Client: The target is a fimbrial protein from Gammaproteobacteria.

Target sequence: MIRLWLGLSLLAFSGALLAECELNSTQRSVDYLPVRPAERQQAGDKPVALPDKQFVLYVHCDKPQRIRLFFDSAYAQNGRFALGNHGEMNITAGQAVADDRDVMLVPVRSAGAPITAEAAKRSRIVLNQGIAFVQGEEIEASQLSVVLNVASMMESQAITDRVTYRGNLQIRVVTP

Starting binder: DEEDERFVALHTLKQVSGSEEALEKAKKMSLEELKKYIEEYEKKNNIKFETIPISMPEEKKKQ

Predicted complex (target, then binder):
């Protein structure tokens, strides 16, 4: 009687504890200064490049797990990360560290996709796709950090200092 | 602005749930109810999700 009861309890607790990860960012938001009239005029018909913005994503899990990150935007347009109706963000990931080890990145099309692409130190972030982290094989880790770089461009003729241009980056942690 | 927040929240629910039934239910909710529903959905399904707003605000104001 008592032996069966204890065995059941241990299995239940183990299952519940394996699922916990947290995702945090060094920035709660990314904000640009308005583009000045002189800067718009200097650009002419060329896009205006906004200053690059960097921040770090942290994932902490209670136990080592495979960690993948997936990316989306509520403001996405034409399969791209938009900033207002006339701006676009190009986002790259790099400098990934898992449990104090430098790791490489592989783009993945879905949460359960096999690793088939070549690993790299940097990866472009693609809307509705993800990245996996490898060191030879796909890693299992309890701590992960990755640096995101946001490079934004805006059409110069559409820029004014009287409008807020909006976008976002939405990130989901997946533990396949 | 509440309409923008609702727009982002409904998109979030679509992405985390993949469920049209959940979206139809959510369209009937207040913004506060919707935010709570998403939080409960994420917790129940062990979903970890972060939204980072990105903007170039309008130039304003003087002191």
């Amino acid at each position: 009687m008592i032996r069966l009861w204890l065995g059941l309890s241990l299995l239940a607790f183990s299952g519940a504890l394996l699922a916990e990860c947290e995702l945090n960012s060094t920035q709660r938001s990314v904000d640009y200064l308005p583009v000045r009239p002189a800067e718009r005029q200097q650009a002419g018909d060329k896009p205006v490049a906004l200053p690059d913005k960097q921040f770090v994503l942290y994932v902490h899990c209670d136990k080592p797990q495979r960690i993948r990150l997936f990316f989306d935007s509520a403001y996405a347009q034409n399969g791209r990360f938009a900033l207002g109706n006339h701006g676009e963000m190009n986002i790259t990931a790099g400098q990934a560290v898992a449990d104090d080890r430098d790791v490489m990145l592989v783009p993945v099309r879905s949460a359960g996709a096999p690793i088939t692409a070549e690993a790299a130190k940097r990866s472009r972030i693609v809307l509705n796709q993800g990245i996996a982290f490898v060191q030879g094989e796909e890693i299992e880790a309890s701590q992960l950090s990755v640096v995101l770089n946001v490079a934004s461009m805006m059409e110069s003729q559409a820029i004014t200092d009287r409008v807020t241009y909006r976008g976002n980056l939405q990130i989901r942690v997946v533990t396949p | 602005d509440e309409e923008d927040e609702r727009f982002v929240a409904l998109h979030t629910l679509k992405q985390v749930s993949g469920s049209e039934e959940a979206l139809e239910k959510a369209k009937k909710m207040s913004l506060e109810e919707l935010k709570k529903y998403i939080e409960e959905y994420e917790k129940k399904n062990n979903i970890k999700f972060e939204t980072i707003p990105i903007s170039m605000p309008e130039e304003k104001k003087k002191q």

Consultant: Every structure and outcome we discuss is a computational prediction, not a measurement.

Client: The first variant has H11T and M56L. Binder His11 hydrogen-bonds to target Asp72, while binder Met56 lies among target Tyr32, Pro34, Val35, Met154 and Tyr165. What happens?

Consultant: The pair is predicted to be strongly deleterious. No reliable binding pose emerges, and either mutation could be responsible.

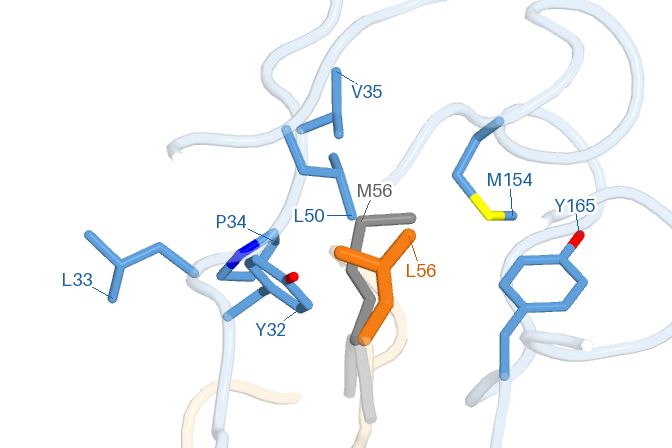
M56L near target Tyr32, Met154 and Tyr165, with the old side chain gray, the new one orange and target residues blue. These views use one predicted model apiece and draw its polar contacts as dashes; the description keeps to bonds found in a majority of the models.

Client: What about N46M, I47E and E58V? These loop positions touch the target at the Ala19 backbone, Arg172, and Arg162 and Val163, respectively.

Consultant: The prediction is strongly deleterious. The binder cannot be placed with confidence, so the cause stays open.

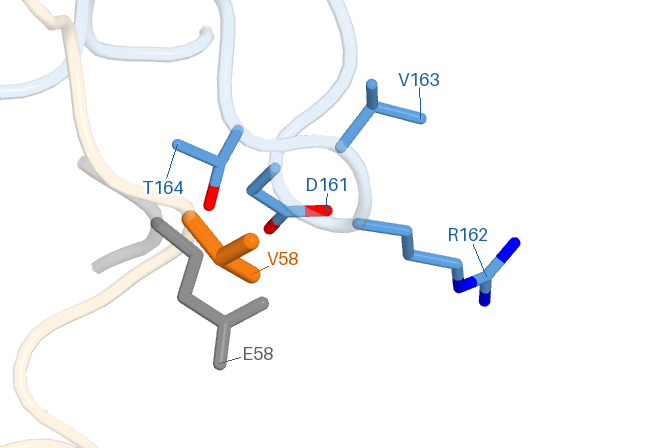
E58V beside target Arg162 and Val163.

Client: And E59T, where the loop glutamate rests against target Pro34 and Asp161?

Consultant: It is predicted to be neutral. Threonine keeps both contacts and adds a backbone hydrogen bond with target Asp161, suggesting the carboxylate is dispensable. The starting binder remains the parent.

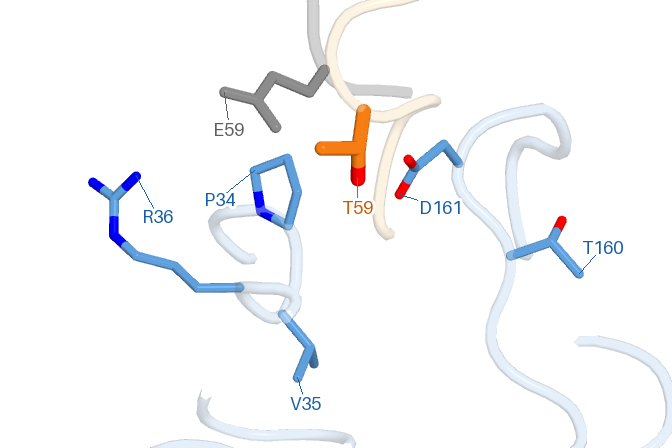
E59T near target Pro34 and Asp161.

Client: I52T changes a residue in the binder's strand that contacts target Ser29, Phe55 and Ile171 and pairs its backbone with Leu169.

Consultant: That alone is predicted to be strongly deleterious, leaving no dependable pose. Threonine retains the branching that suits a strand, but is probably too small and polar for this hydrophobic patch.

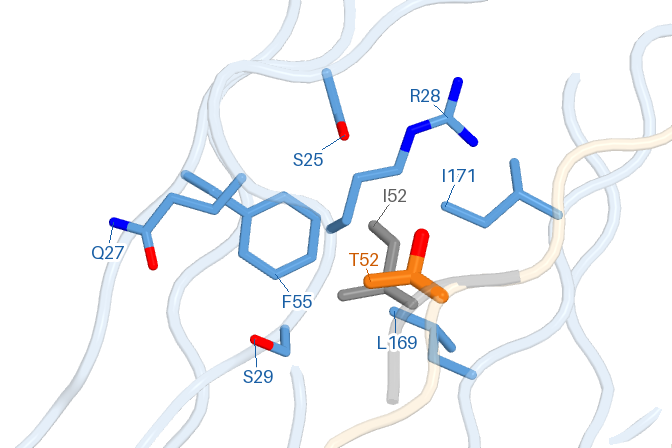
I52T among target Ser29, Phe55 and Ile171.

Client: How about H11Y with T51N? The helix histidine meets target Asp72, Ser73 and Ala74; the strand threonine touches target Asn168 and hydrogen-bonds to Gln170.

Consultant: They are predicted to be beneficial, and this variant becomes the parent. Tyrosine keeps the hydrogen bond to target Asp72 and now also packs against it, while asparagine bonds to both Asn168 and Gln170 of the target. The larger ring, the amide's ability to donate and accept, or both may help.

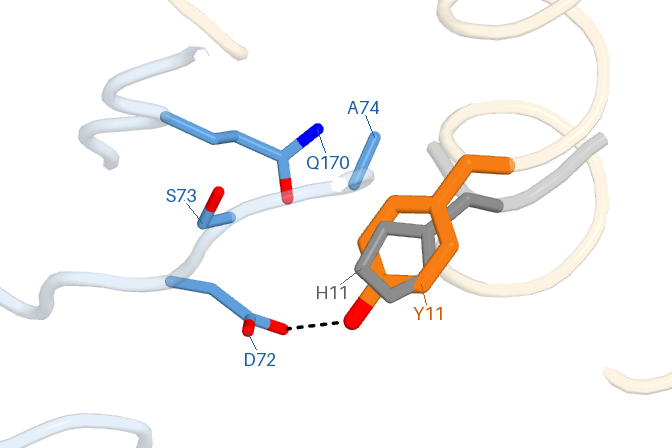
H11Y beside target Asp72, Ser73 and Ala74.

Client: Take D4Y with Y11N. Binder Asp4 hydrogen-bonds to target Tyr75 and touches Arg166; binder Tyr11 covers target Asp72 through Ala74.

Consultant: A strongly deleterious effect is predicted, with no trustworthy pose. Losing the carboxylate or the ring could loosen the helix's hold.

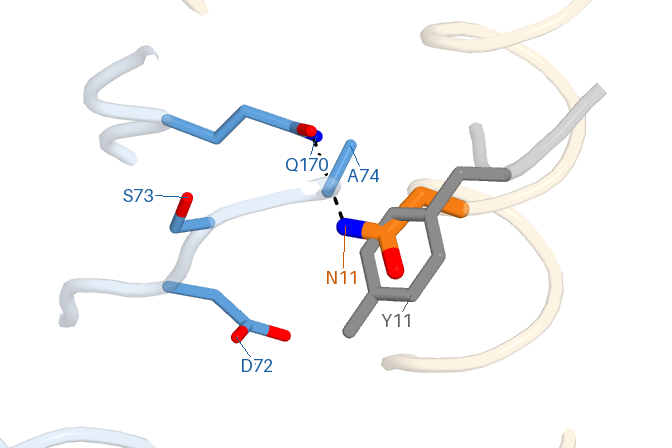
Y11N near target Asp72 and Ala74.

Client: What does E50I do? The glutamate lies against target Leu23 and pairs its backbone with Ile171.

Consultant: It is predicted to be beneficial and joins the parent. Isoleucine keeps those contacts and adds packing against target Ile171. A branched, nonpolar side chain probably suits this greasy stretch better than a charged one.

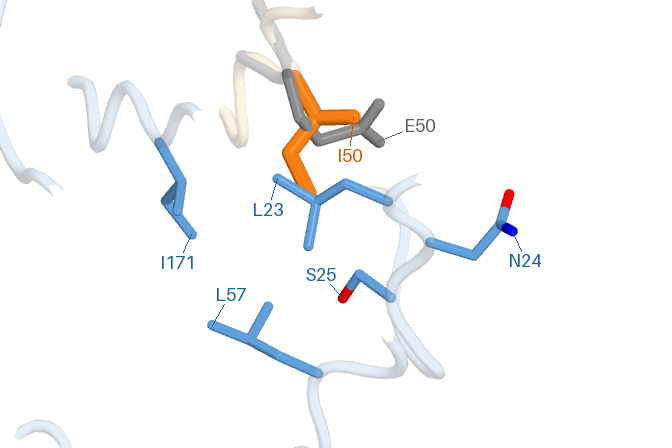
E50I beside target Leu23 and Ile171.

Client: And F49V with I50P? The phenylalanine rests on target Gln170 and Arg172, the isoleucine on target Leu23 and Ile171.

Consultant: The prediction is neutral, so the parent stays. Valine retains only target Gln170; proline keeps target Leu23 and a backbone bond with Ile171. Proline lacks an amide hydrogen, but its carbonyl can still accept a bond, which may explain the tolerance.

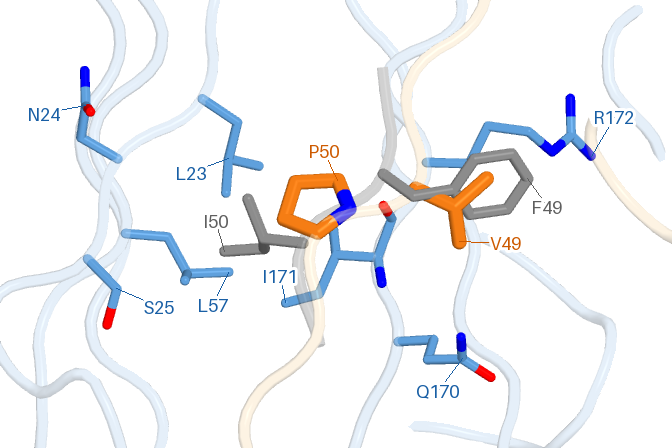
I50P and F49V near target Leu23, Gln170, Ile171 and Arg172.

Client: Consider F7M, Y11S and I52D. The phenylalanine touches target Ala74 and Tyr75, the tyrosine bonds to target Asp72, and the isoleucine meets target Ser29 and Phe55.

Consultant: Together they are predicted to be strongly deleterious, and no credible complex results. Burying a charge at binder position 52 is a plausible cause, given I52T, but the helix mutations may contribute.

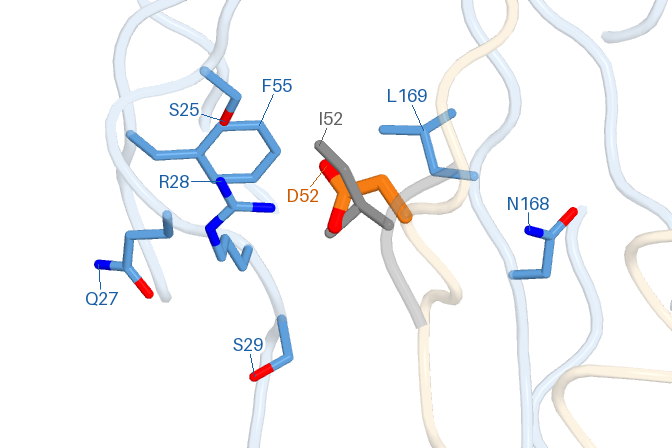
I52D near target Ser29 and Phe55, with the variant laid onto the parent's pose.

Client: What of N51L, S55R and E59I? The asparagine hydrogen-bonds to target Asn168 and Gln170, the serine to target Asp31, and the glutamate touches target Pro34, Pro37 and Asp161.

Consultant: This set is predicted to be strongly deleterious. Arginine forms a salt bridge with target Asp31, and isoleucine reaches target Val35 and Ile159. Leucine, however, cannot make the asparagine's hydrogen bonds, and binder Gln15 loses its bond to target Asp72. Those losses may outweigh the gains.

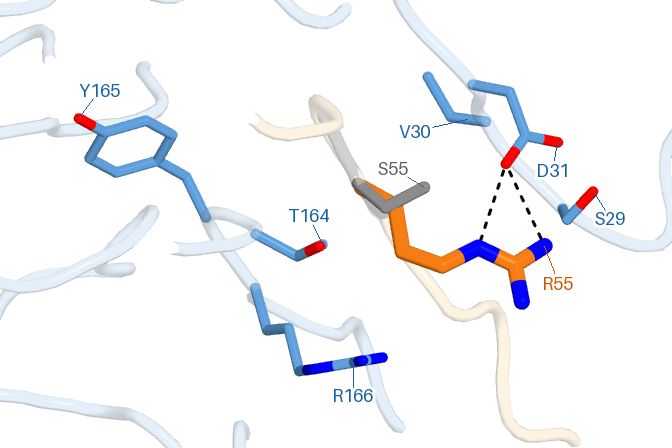
S55R beside target Val30 and Asp31.

Client: Suppose D1Y comes with F7M. Binder Asp1 forms a salt bridge with target Arg166, and binder Phe7 sits on target Ala74 and Tyr75.

Consultant: That is predicted to be deleterious. Methionine keeps the phenylalanine's partners, but tyrosine only grazes target Arg166, which pairs with binder Asp4 instead. Binder Asn51 also loses its bond to target Gln170. Neither mutation can be singled out.

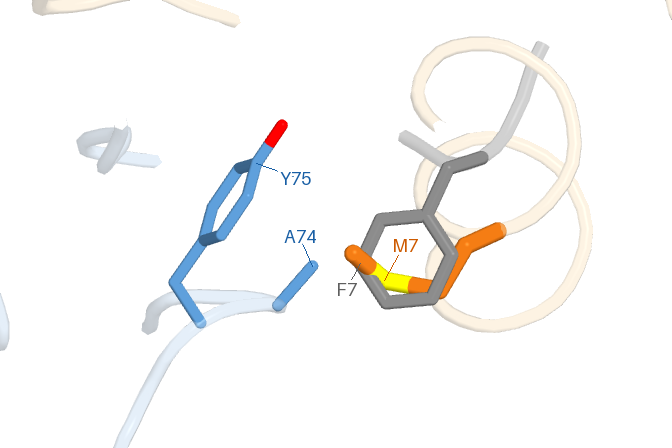
F7M against target Ala74 and Tyr75.

Client: And P57D, at a loop proline touching target Pro34?

Consultant: A neutral result is predicted, and the parent is unchanged. Aspartate hydrogen-bonds to target Thr164 while neighboring contacts rearrange, apparently an even trade.

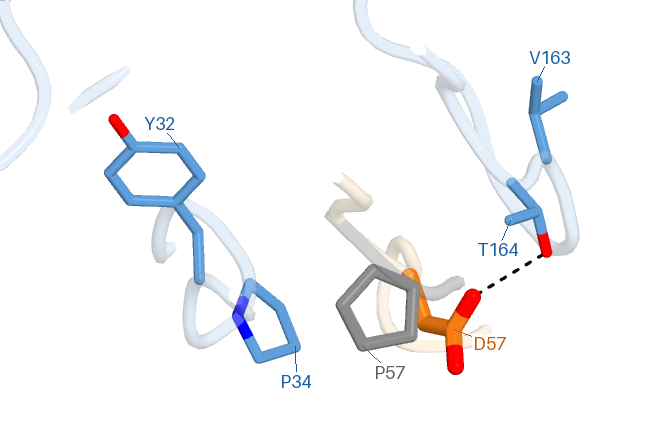
P57D near target Pro34 and Thr164.

Client: How do F7L and I54M fare? The phenylalanine contacts target Ala74 and Tyr75; the isoleucine nestles among target Val30, Tyr32, Met89 and Gly167 through Leu169.

Consultant: They are predicted to be strongly deleterious. Leucine loses target Ala74, and methionine stops packing against target Tyr32, Gly167 and Asn168. Both remain hydrophobic, so shape probably matters at one or both sites.

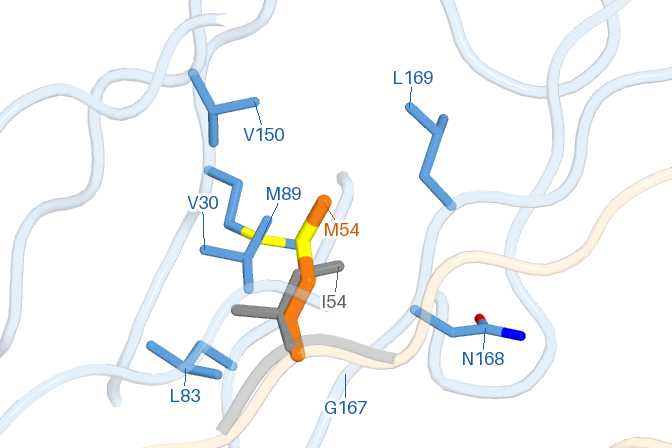
I54M among target Val30, Met89 and Leu169.

Client: What about I54V in that same pocket, with E58G, whose glutamate touches target Arg162 and Val163?

Consultant: The combination is predicted to be neutral and is not carried forward. Valine still reaches target Val30, Tyr32 and Met89, and glycine makes a backbone bond with target Val163. The pocket seems to accept a smaller branched residue.

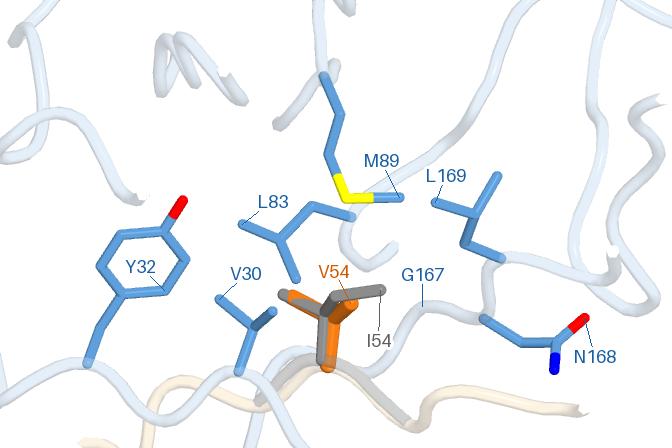
I54V among target Val30, Tyr32 and Met89.

Client: V16I alters a helix residue with no consistent target contact.

Consultant: The mutation is predicted to be deleterious. Isoleucine just brushes target Arg172, and binder Val8 loses target Asn168, but the contacts offer no clear explanation.

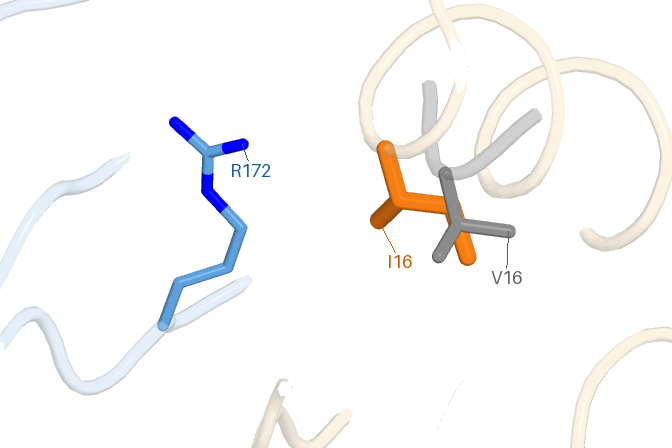
V16I near target Arg172.

Client: And D4Y, F7Y and N51E? The aspartate meets target Tyr75 and Arg166, the phenylalanine target Ala74 and Tyr75, and the asparagine target Asn168 and Gln170.

Consultant: The predicted effect is strongly deleterious, with no reliable placement of the binder. Both variants containing D4Y end this way, which casts suspicion on it without isolating it.

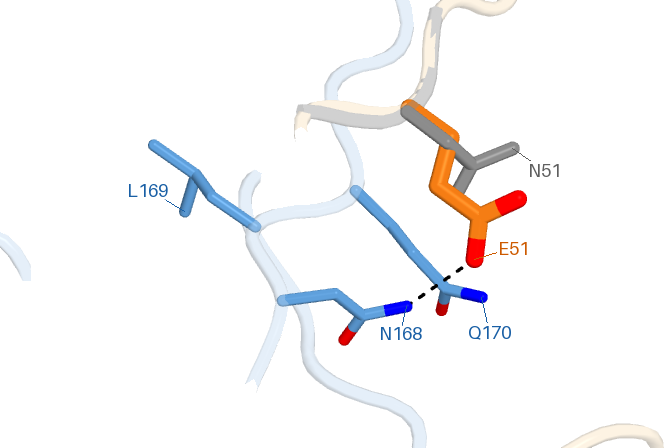
N51E beside target Asn168 and Gln170.

Client: What happens with E42K, F49I and E59K? Binder Glu42, in the third helix, has no lasting target contact. The phenylalanine touches target Gln170 and Arg172, and binder Glu59 touches target Pro34, Pro37 and Asp161.

Consultant: They are predicted to be beneficial, and all three enter the parent. Isoleucine keeps the phenylalanine's partners, binder Lys59 makes a backbone bond with target Asp161, and binder Lys42 still makes no steady contact. Binder Asp4 gains a salt bridge with target Arg166. Replacing a negative charge near target Asp161 may help, though E59T was neutral and the credit cannot be divided.

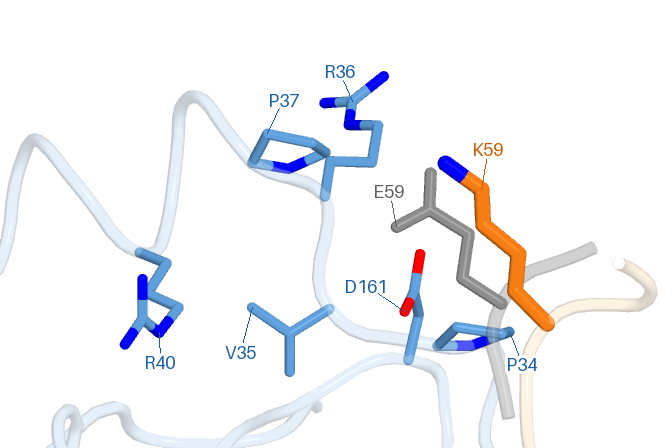
E59K near target Pro34 and Asp161.

Client: How about D1N, Y11F and P57K? The aspartate pairs with target Arg166, the tyrosine hydrogen-bonds to target Asp72, and the proline only skims target Pro34 and its surroundings.

Consultant: They are predicted to be neutral, so the parent stands. Asparagine gives up the salt bridge, and lysine makes only glancing contact. Phenylalanine loses the hydrogen bond but keeps the packing, suggesting the ring matters more than its hydroxyl.

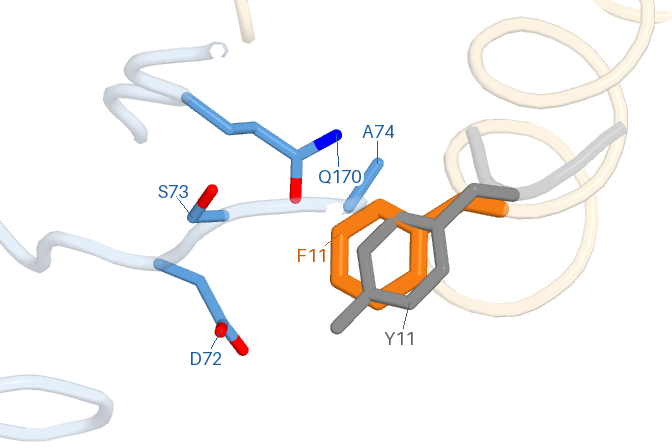
Y11F beside target Asp72, Ala74 and Gln170.

Client: And F7Y, P53A and I54L? The phenylalanine lies on target Ala74 and Tyr75, the proline on target Ser29, and the isoleucine among target Val30, Tyr32 and Met89.

Consultant: Again the prediction is neutral. Tyrosine adds a hydrogen bond to the backbone of target Ala74, alanine adds backbone pairing with target Arg28, and leucine keeps the main pocket contacts. Lost packing on target Ser29 may offset the new bonds.

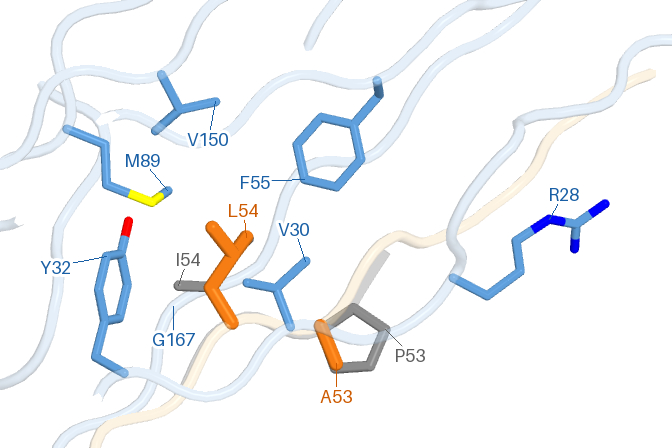
I54L and P53A near target Arg28, Val30, Tyr32 and Met89.

Client: Which design comes out best overall?

Consultant: The parent carrying H11Y, E42K, F49I, E50I, T51N and E59K. Together these are predicted to be strongly beneficial relative to the start, and the interface is modelled with confidence.

Its sequence: DEEDERFVALYTLKQVSGSEEALEKAKKMSLEELKKYIEEYKKKNNIKIINIPISMPEKKKKQ

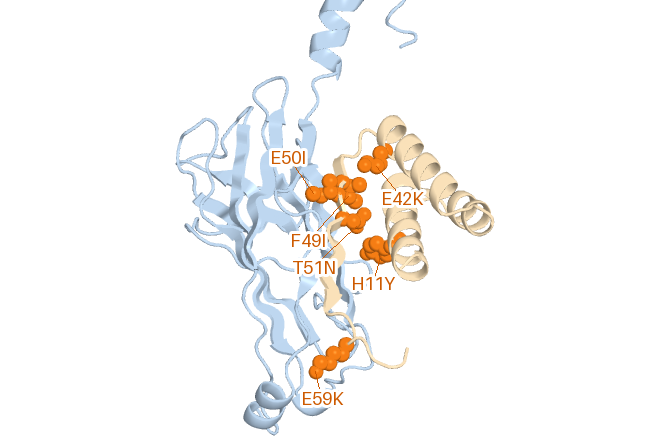
The final complex, with the target pale blue, the binder pale orange and side chains that differ from the start as orange spheres.

Client: So what does this target want from a binder?

Consultant: The predictions favor a binder strand, residues 48 to 56, whose backbone pairs with target Tyr165 through Val173 on one side and Val30 and Tyr32 on the other. Alternating binder positions present hydrophobic side chains: isoleucine at 50 and 52, a branched aliphatic residue at 54, and methionine at 56, though that one is never changed alone. Between them, binder Asn51 supplies hydrogen bonds to target Asn168 and Gln170.

On the binder's helix, they favor aromatic rings at 7 and 11 against target Asp72 through Tyr75, and aspartate at 4 near target Tyr75 and Arg166, although this evidence comes from combined mutations. Binder positions 49 and 57 to 59 appear more forgiving.

The clearest thing to avoid is a polar residue at binder position 52. V16I is also disfavored on its own. Small polar residues at 11, tyrosine at 4, leucine or glutamate at 51 and methionine at 54 deserve caution, since each appears only in combinations predicted to be strongly deleterious.